Editing a nanobody against a DUF721 domain-containing protein

The target, a DUF721 domain-containing protein from Gammaproteobacteria, has the sequence: MSFIKLKTILHSKGNDTLDSLLQRVKDIQRLQHIVMESFDRETASHIVGCNIDDGGKLIILCDSGSWQSKIRFSQETVLNHVRKKYPFVTFCEVKVSMKSMKKNVQP

The starting nanobody has the sequence: QVQLQESGGGLVQAGGSLRLSCAASGSVSSDDIMGWYRQAPGKQREFVAISTEDETKYAGSVKGRFTISRDNAKNTVYLQMNSLEPEDTAVYYCNVQQNGKRYWGQGTQVTVSA

This is the structural model for those sequences.
């Protein structure tokens, strides 16, 4: 939910609003895949969302405080992996998702 | 090793322009990533602009107002800042990324008065 709104519209020509939203979803899905590759399968299964904000901060959402702590322990490794594709990224913030109703709210 | 020296900061009125420069010493090649970041008081350092081998990229808050450019003969990256706003007030840092390592300059203060 909140992750998709962190990116502004990149281009305004024609009907770029729909294309921009679809590209943003694709970019977020690619980002989440890259982030999950930094972890074992169990830890990765507790990552419920990822995004990069306009200032280059990587935001990782997970489903509990214990997983937040575990993911935070590896955040430098995650940052180095993410920077191979997104070299502008500087910081990582790991947040717990509050009361997620369904994991498929964001693709 | 890469050493970075920023210059060109200062005080400017809103609507004005500044050009920042960053001279890199050591072994820097055209396929190294060079960029600019900034840090306002009480905030985290944030992305402003980068120049890669293939493209340039800007933060949305500066797109259309700021332009990054490179002079590879001088190992220098520039940031042309136009239509400056008080919200652009920050220390601006040069950054070079080489072989997975990140190098930072000392920073140059930019202050935009209303």
């Amino acid at each position: 939910m909140s992750f998709i709104k962190l990116k502004t519209i990149l281009h305004s020509k024609g009907n770029d609003t729909l294309d921009s939203l679809l590209q943003r979803v694709k970019d977020i899905q690619r980002l989440q895949h890259i982030v999950m590759e930094s972890f074992d399968r169990e830890t990765a299964s507790h990552i419920v969302g990822c995004n990069i904000d306009d200032g280059g901060k990587l935001i990782i959402l997970c489903d509990s405080g214990s997983w937040q702590s575990k993911i935070r322990f590896s955040q430098e490794t995650v940052l180095n992996h993410v920077r191979k594709k997104y070299p502008f990224v500087t910081f990582c913030e790991v947040k717990v998702s509050m009361k997620s109703m369904k994991k498929n709210v964001q693709p | 090793q890469v050493q970075l020296q920023e210059s060109g900061g200062g005080l400017v009125q809103a609507g004005g322009s500044l050009r920042l420069s960053c001279a890199a010493s050591g072994s820097v090649s055209s396929d190294d990533i060079m960029g600019w970041y900034r840090q306002a008081p009480g905030k985290q350092r944030e992305f402003v602009a980068i120049s890669t081998e293939d493209e340039t990229k800007y933060a949305g808050s500066v797109k259309g107002r700021f332009t990054i450019s490179r002079d590879n003969a001088k190992n220098t990256v520039y940031l042309q800042m136009n239509s400056l706003e008080p919200e652009d007030t920050a220390v601006y840092y040069c950054n070079v990324q080489q072989n997975g390592k990140r190098y930072w300059g000392q920073g140059t203060q930019v202050t935009v008065s209303a």

The site on the target comprises the loop residues D54, G55 and P87 to T90, the strand residues G56, K57 and F91, and the helical residues L6, I9, N80 and R83. Numbering is sequential along each chain, not an antibody scheme, and every edit is to the binder. All structures and effects come from comparing computed models, and none is measured.

The first step is K57E/R102F. Binder K57, in CDR2, rests on target F88, while R102, in CDR3, hydrogen-bonds to target T90 and lies against the like-charged R83. The predicted interface is far worse than the starting one. No reliable pose emerges, so the two edits cannot be judged separately.

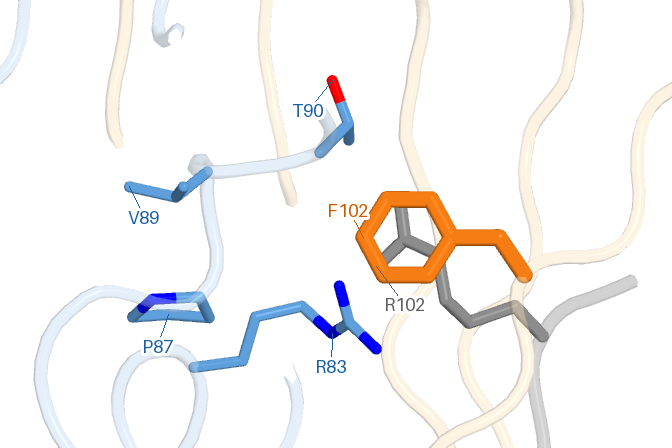
R102F beside target R83, P87, V89 and T90, with the old side chain gray, the new one orange and target residues blue. In every panel, a dashed line is a polar contact in that particular model; the text counts only contacts that most of the models share.

Next comes I50R/A59S/Q97E. Binder I50 sits against target F88, A59 grazes target D54, and Q97 touches target P87 and hydrogen-bonds to its backbone. The modelled interaction suffers greatly relative to the start, and the placement becomes uncertain. Arginine may fit poorly against a nonpolar ring, and glutamate lacks the amide hydrogen that glutamine can donate to a backbone carbonyl.

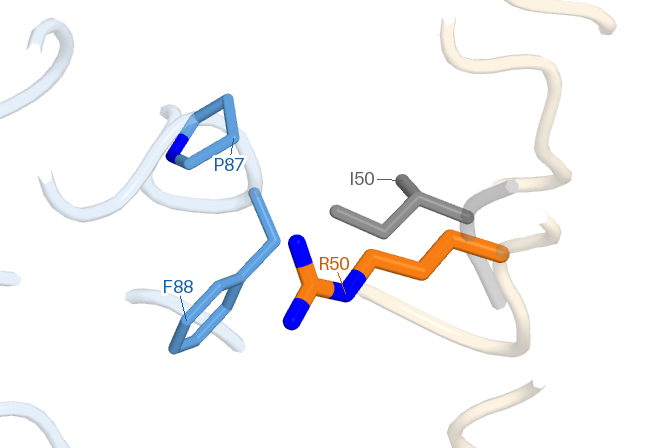
I50R beside target P87 and F88.

K57Y/A59N/R102L alters the binder residues facing target F88, D54 and the R83/T90 pair, respectively. Predicted engagement improves, and this becomes the best design so far. Y57 covers target P87 and F88, N59 hydrogen-bonds to the backbone of target D54, and L102 lies on R83 and T90. As the pose shifts, binder Y37 gains T90, while I33, Q44 and G60 lose contacts. Broader packing, the new bond and relief of charge repulsion could each contribute.

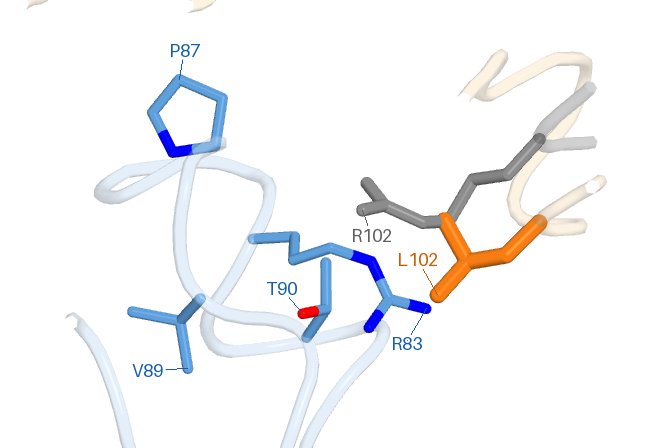
R102L with target R83, P87, V89 and T90.

In T52I/T56M/L102H, binder T52 only brushes target P87, T56 has no lasting partner, and L102 rests on target R83 and T90. The interface is predicted to be much less stable than in the best design so far, with no dependable pose. A polar ring may be a poor substitute for leucine.

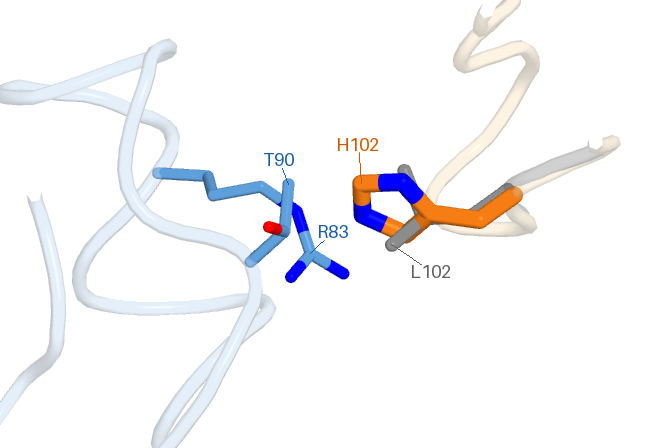
L102H near target R83 and T90, with the variant superimposed on the earlier pose.

T56L/L102W again changes the free position 56 and the leucine on target R83 and T90. In the model, the variant looks like a far worse binder. L56 touches nothing consistently and W102 keeps both partners, so the contacts do not explain the loss, though tryptophan may be too bulky.

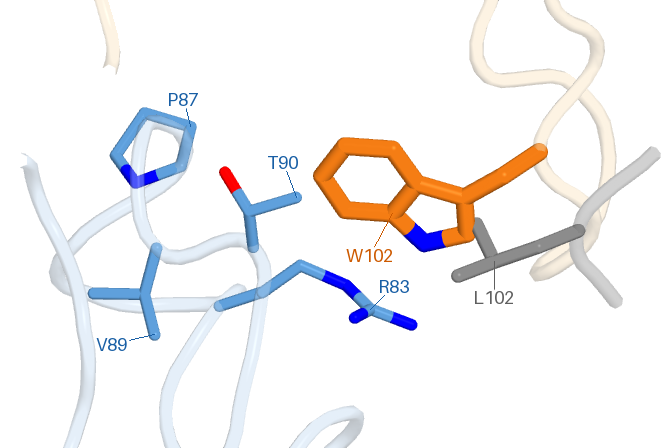
L102W with target R83, P87, V89 and T90.

T56F/N59F/L102E replaces the same two residues along with N59, which bonds to the backbone of target D54. The computed interface is much poorer, and the pose is unresolved. Phenylalanine cannot make the asparagine's bond, and placing an acid near target R83 does not rescue this combination.

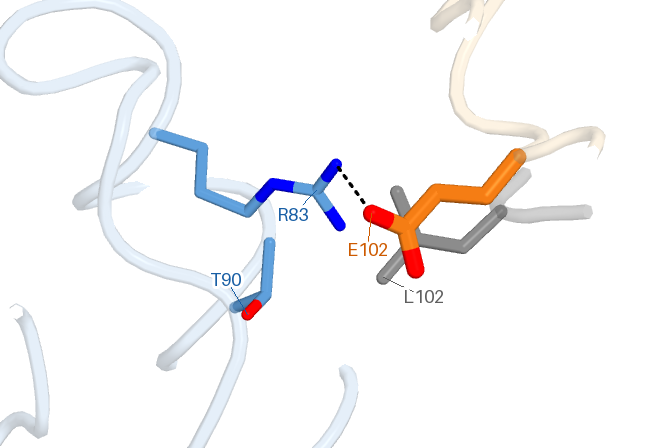
L102E near target R83 and T90.

D54S/E55L/Q97W removes two binder acids that have no stable partners, and the glutamine bonded to the backbone of target P87. The predicted interaction suffers severely, leaving no trustworthy pose. Crowding by tryptophan and loss of that bond are plausible causes.

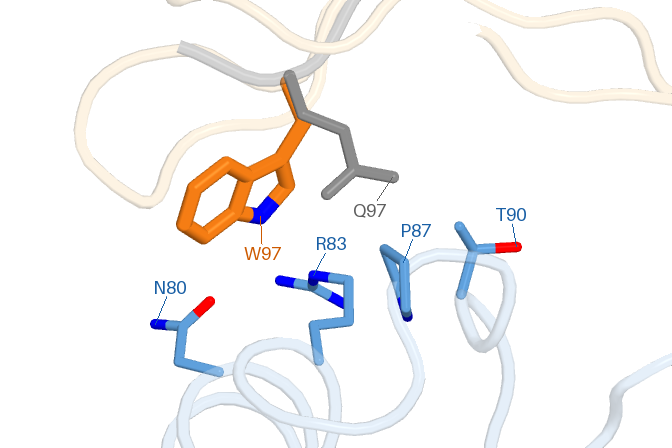
Q97W among target N80, R83, P87 and T90, with the variant overlaid on the earlier pose.

Y58G/N59A changes a tyrosine with no regular target contact and the asparagine bonded to target D54. Modelled engagement is reduced. The binder shifts, with G58 just reaching target F3 and L6, and A59 just reaching target L6 and D54. The missing hydrogen bond may be responsible, as may the flexibility glycine introduces.

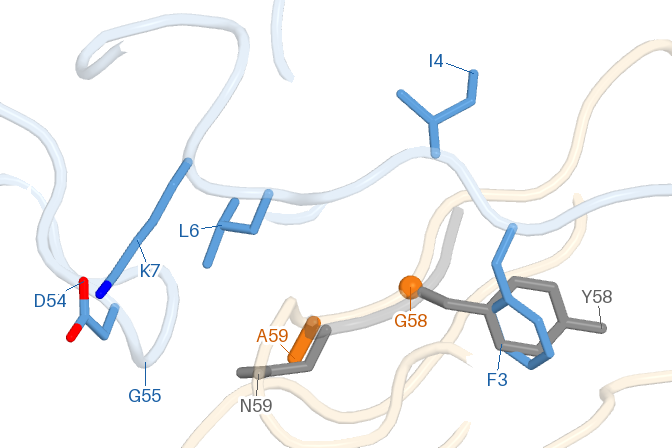
Y58G/N59A near target F3, I4, L6, K7, D54 and G55.

D54S/T56I changes two CDR2 residues that lack persistent target contacts. The interface is predicted to be about as stable as before, and the edits are not kept. Neither new side chain finds a partner, which suggests that these positions are tolerant and that D54S was not the main problem in D54S/E55L/Q97W.

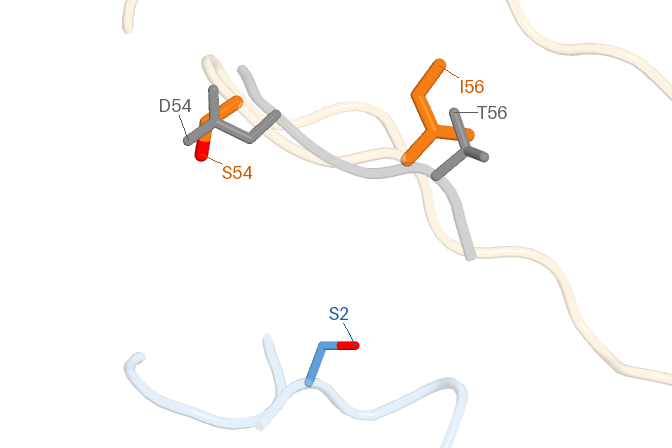
D54S/T56I with target S2.

In T52I/Y57W/L102F, binder T52 grazes target P87, Y57 covers P87 and F88, and L102 meets R83 and T90. The variant is expected to bind far less well, and it cannot be placed reliably. Enlarging three side chains at once may overfill the interface.

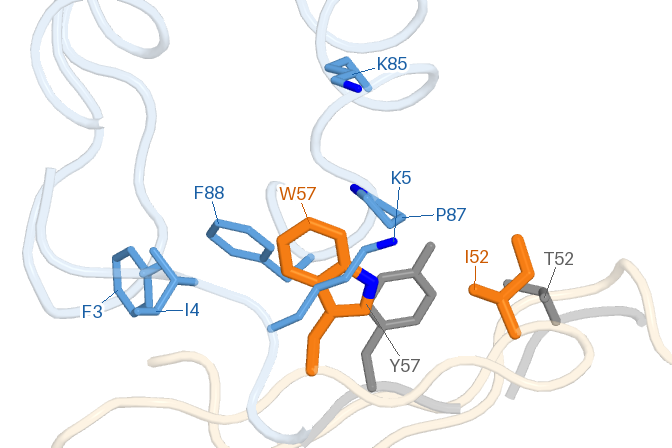
T52I/Y57W near target F3, I4, K5, K85, P87 and F88.

I50S/T56L/L102Q alters the isoleucine now lying on target P87 and F88, the uninvolved T56, and the leucine on target R83 and T90. The predicted interface is far worse, with no settled pose. Two nonpolar contact residues become polar together, which probably costs packing.

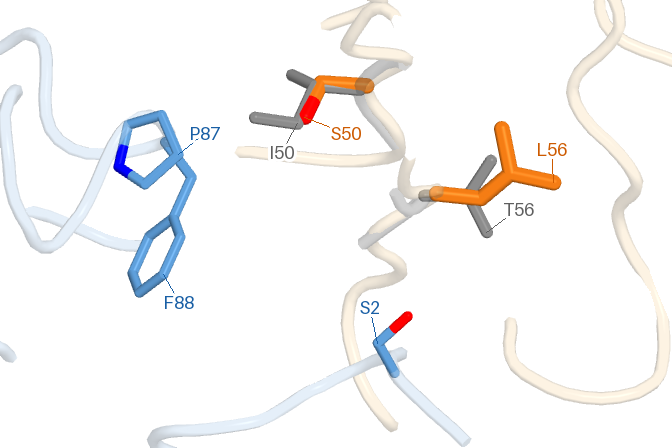
I50S/T56L with target S2, P87 and F88, the variant being laid over the earlier pose.

In I33R/T56L/G100T, binder I33 of CDR1 skims target P87, T56 is free, and G100 of CDR3 skims target N80 and R83. The modelled interaction benefits, and all three edits are carried forward. R33 lies along P87 and hydrogen-bonds to the backbone of R83, while T100 rests on N80. The pose shifts, and binder I50 loses target F88. Since L56 still has no partner, the gain probably comes from the other two edits, and its presence here points to tryptophan as the liability in T56L/L102W.

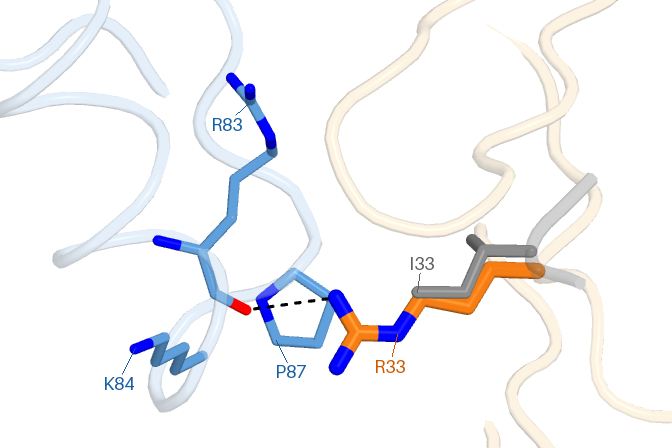
I33R beside target R83, K84 and P87.

D31S/I50L changes a CDR1 aspartate without a steady partner and the isoleucine left touching only target P87. Predicted engagement improves, making this the best design so far. L50 reaches both P87 and F88, although binder Q44 stops packing against target K57. S31 makes no lasting contact, so leucine's different branching is the likelier explanation, but neither edit is tested alone.

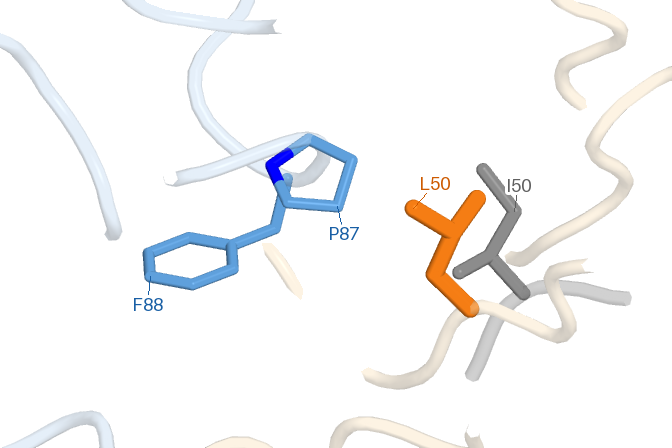
I50L beside target P87 and F88.

L50I/Y57E/N59A alters both binder residues covering target P87 and F88, and the asparagine bonded to target D54. The computed interface is much less stable, and its pose is uncertain. Earlier designs dock with I50 and A59, so suspicion falls mainly on a charged glutamate facing the nonpolar patch.

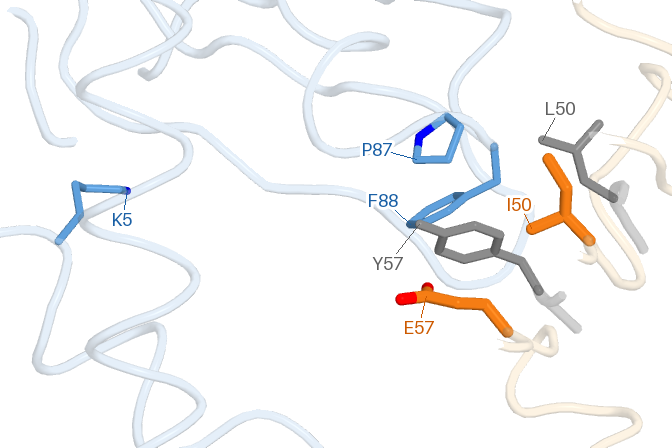
L50I/Y57E near target K5, P87 and F88.

Y57K/L102Y replaces the tyrosine on target P87 and F88 and the leucine on target R83 and T90. The variant looks like a far worse binder in the prediction, which yields no reliable pose. Lysine gives up the aromatic face at 57, and a ring may again be too large at 102.

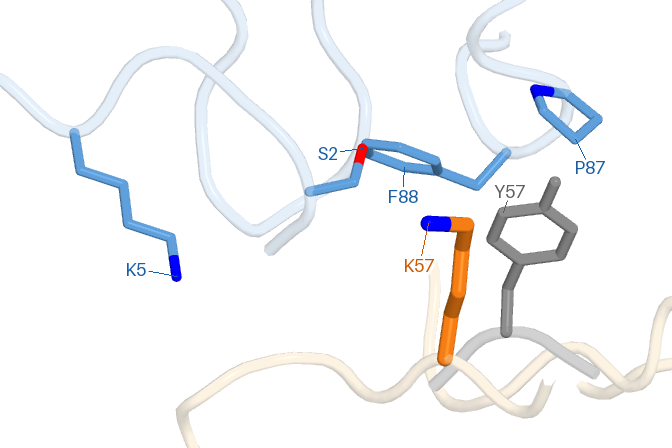
Y57K near target S2, K5, P87 and F88.

In T52E/Y57E/T100S, binder T52 now rests on target P87, Y57 on P87 and F88, and T100 on N80. The predicted interface is far poorer, and no placement is dependable. Two acids beside a nonpolar patch would be costly to strip of water, and serine offers N80 less surface.

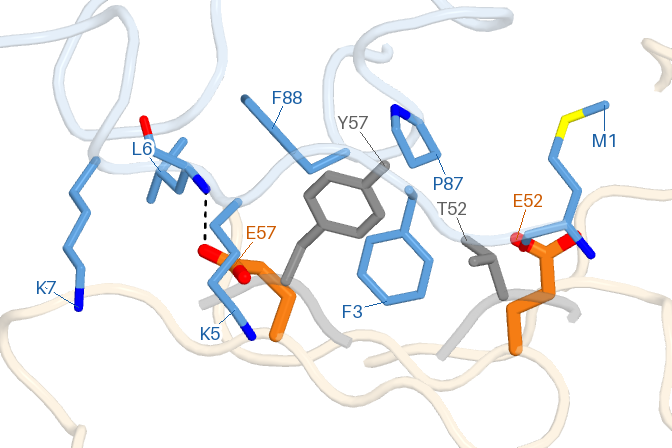
T52E/Y57E near target M1, F3, K5, L6, K7, P87 and F88.

L50F/Y58F/N59F changes the leucine on target P87 and F88, a tyrosine grazing target L6, and the asparagine bonded to target D54. The modelled interaction suffers greatly, with the pose unresolved. Crowding at 50 and the forfeited bond at 59 are both possible reasons.

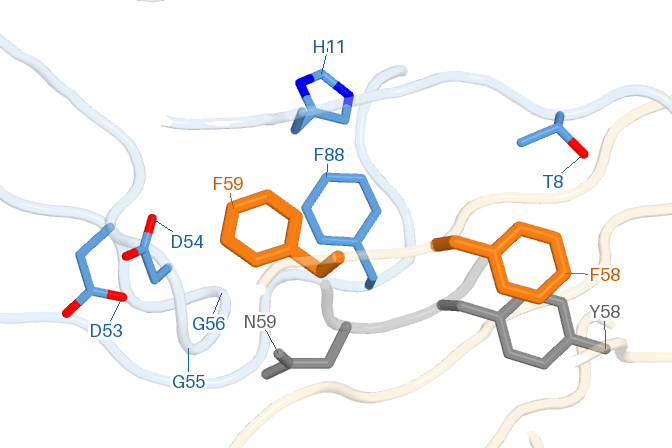
Y58F/N59F near target T8, H11, D53, D54, G55, G56 and F88.

In Y57F/Y58H/N95S, binder Y57 covers target P87 and F88, while Y58 and N95 lightly touch target L6 and T90, respectively. Predicted engagement is reduced. F57 keeps both partners and adds target K7, H58 brushes K7 and T8, and S95 makes no regular contact. The pose shifts and binder L102 loses target R83, which may outweigh the added contact.

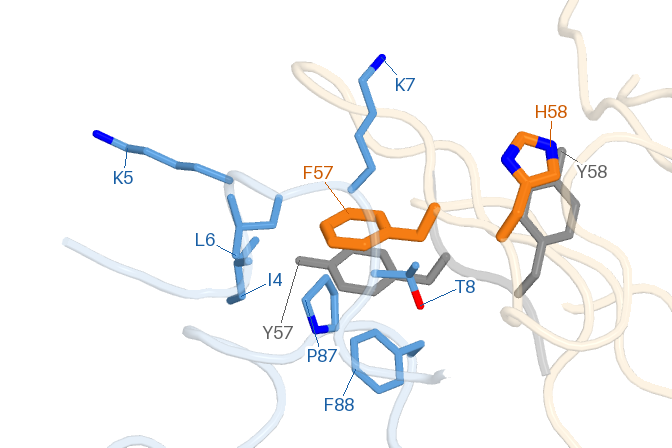
Y57F/Y58H near target I4, K5, L6, K7, T8, P87 and F88.

R33I/L102V replaces the arginine that lies on target P87 and bonds to the R83 backbone, and the leucine on target R83 and T90. The interface is predicted to be far less stable. I33 only skims P87 and valine only skims R83. In the shifted pose, binder Y37 gains target F91 but W104 loses T90. Both new side chains are probably too short to do the work of the old ones.

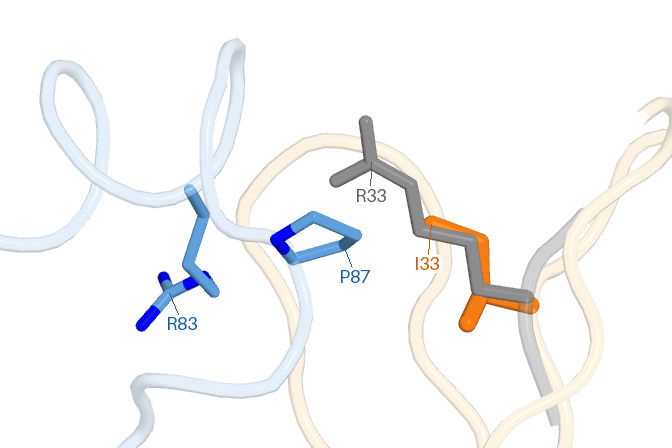
R33I beside target R83 and P87.

The best design overall comes from the D31S/I50L step. It carries D31S/I33R/I50L/T56L/K57Y/A59N/G100T/R102L and is predicted, with a confident pose, to bind far better than the start. Its sequence is: QVQLQESGGGLVQAGGSLRLSCAASGSVSSSDRMGWYRQAPGKQREFVALSTEDELYYNGSVKGRFTISRDNAKNTVYLQMNSLEPEDTAVYYCNVQQNTKLYWGQGTQVTVSA

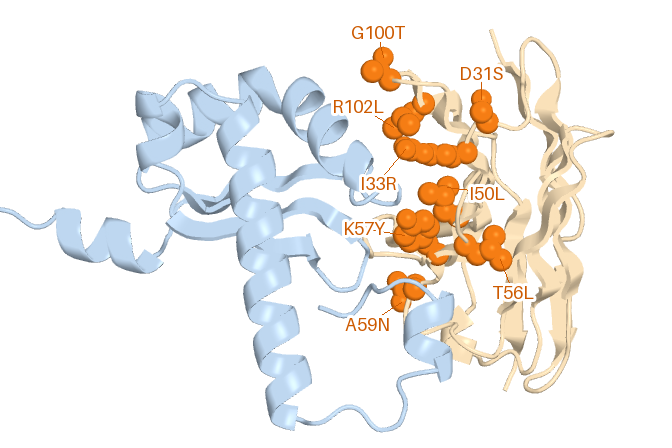
The final complex, with the target pale blue, the binder pale orange and side chains that differ from the start as orange spheres.

The predictions favor a binder that covers target P87 and F88 with nonpolar surface, using leucine at 50 and tyrosine at 57, helped by T52. Around this patch they favor hydrogen bonds to the target's backbone, from binder R33 to R83, Q97 to P87 and N59 to target D54, with a small threonine at 100 against N80. The unedited framework carries much of the rest: Y37 bonds to the F88 backbone, F47 pairs backbone to backbone with G55, Q44 bonds to target K57, and R45 and W104 lie on F91.

Against target R83 and T90, the models prefer a medium-sized aliphatic residue at binder position 102, since every variant replacing that leucine, whether with a ring, a polar group or valine, fares far worse. They also disfavor glutamate at 57, polar or bulky residues at 50, and removal of the backbone-binding side chains, while binder positions 54 and 56 appear tolerant. Because every step combines edits, these preferences remain inferences from the series as a whole.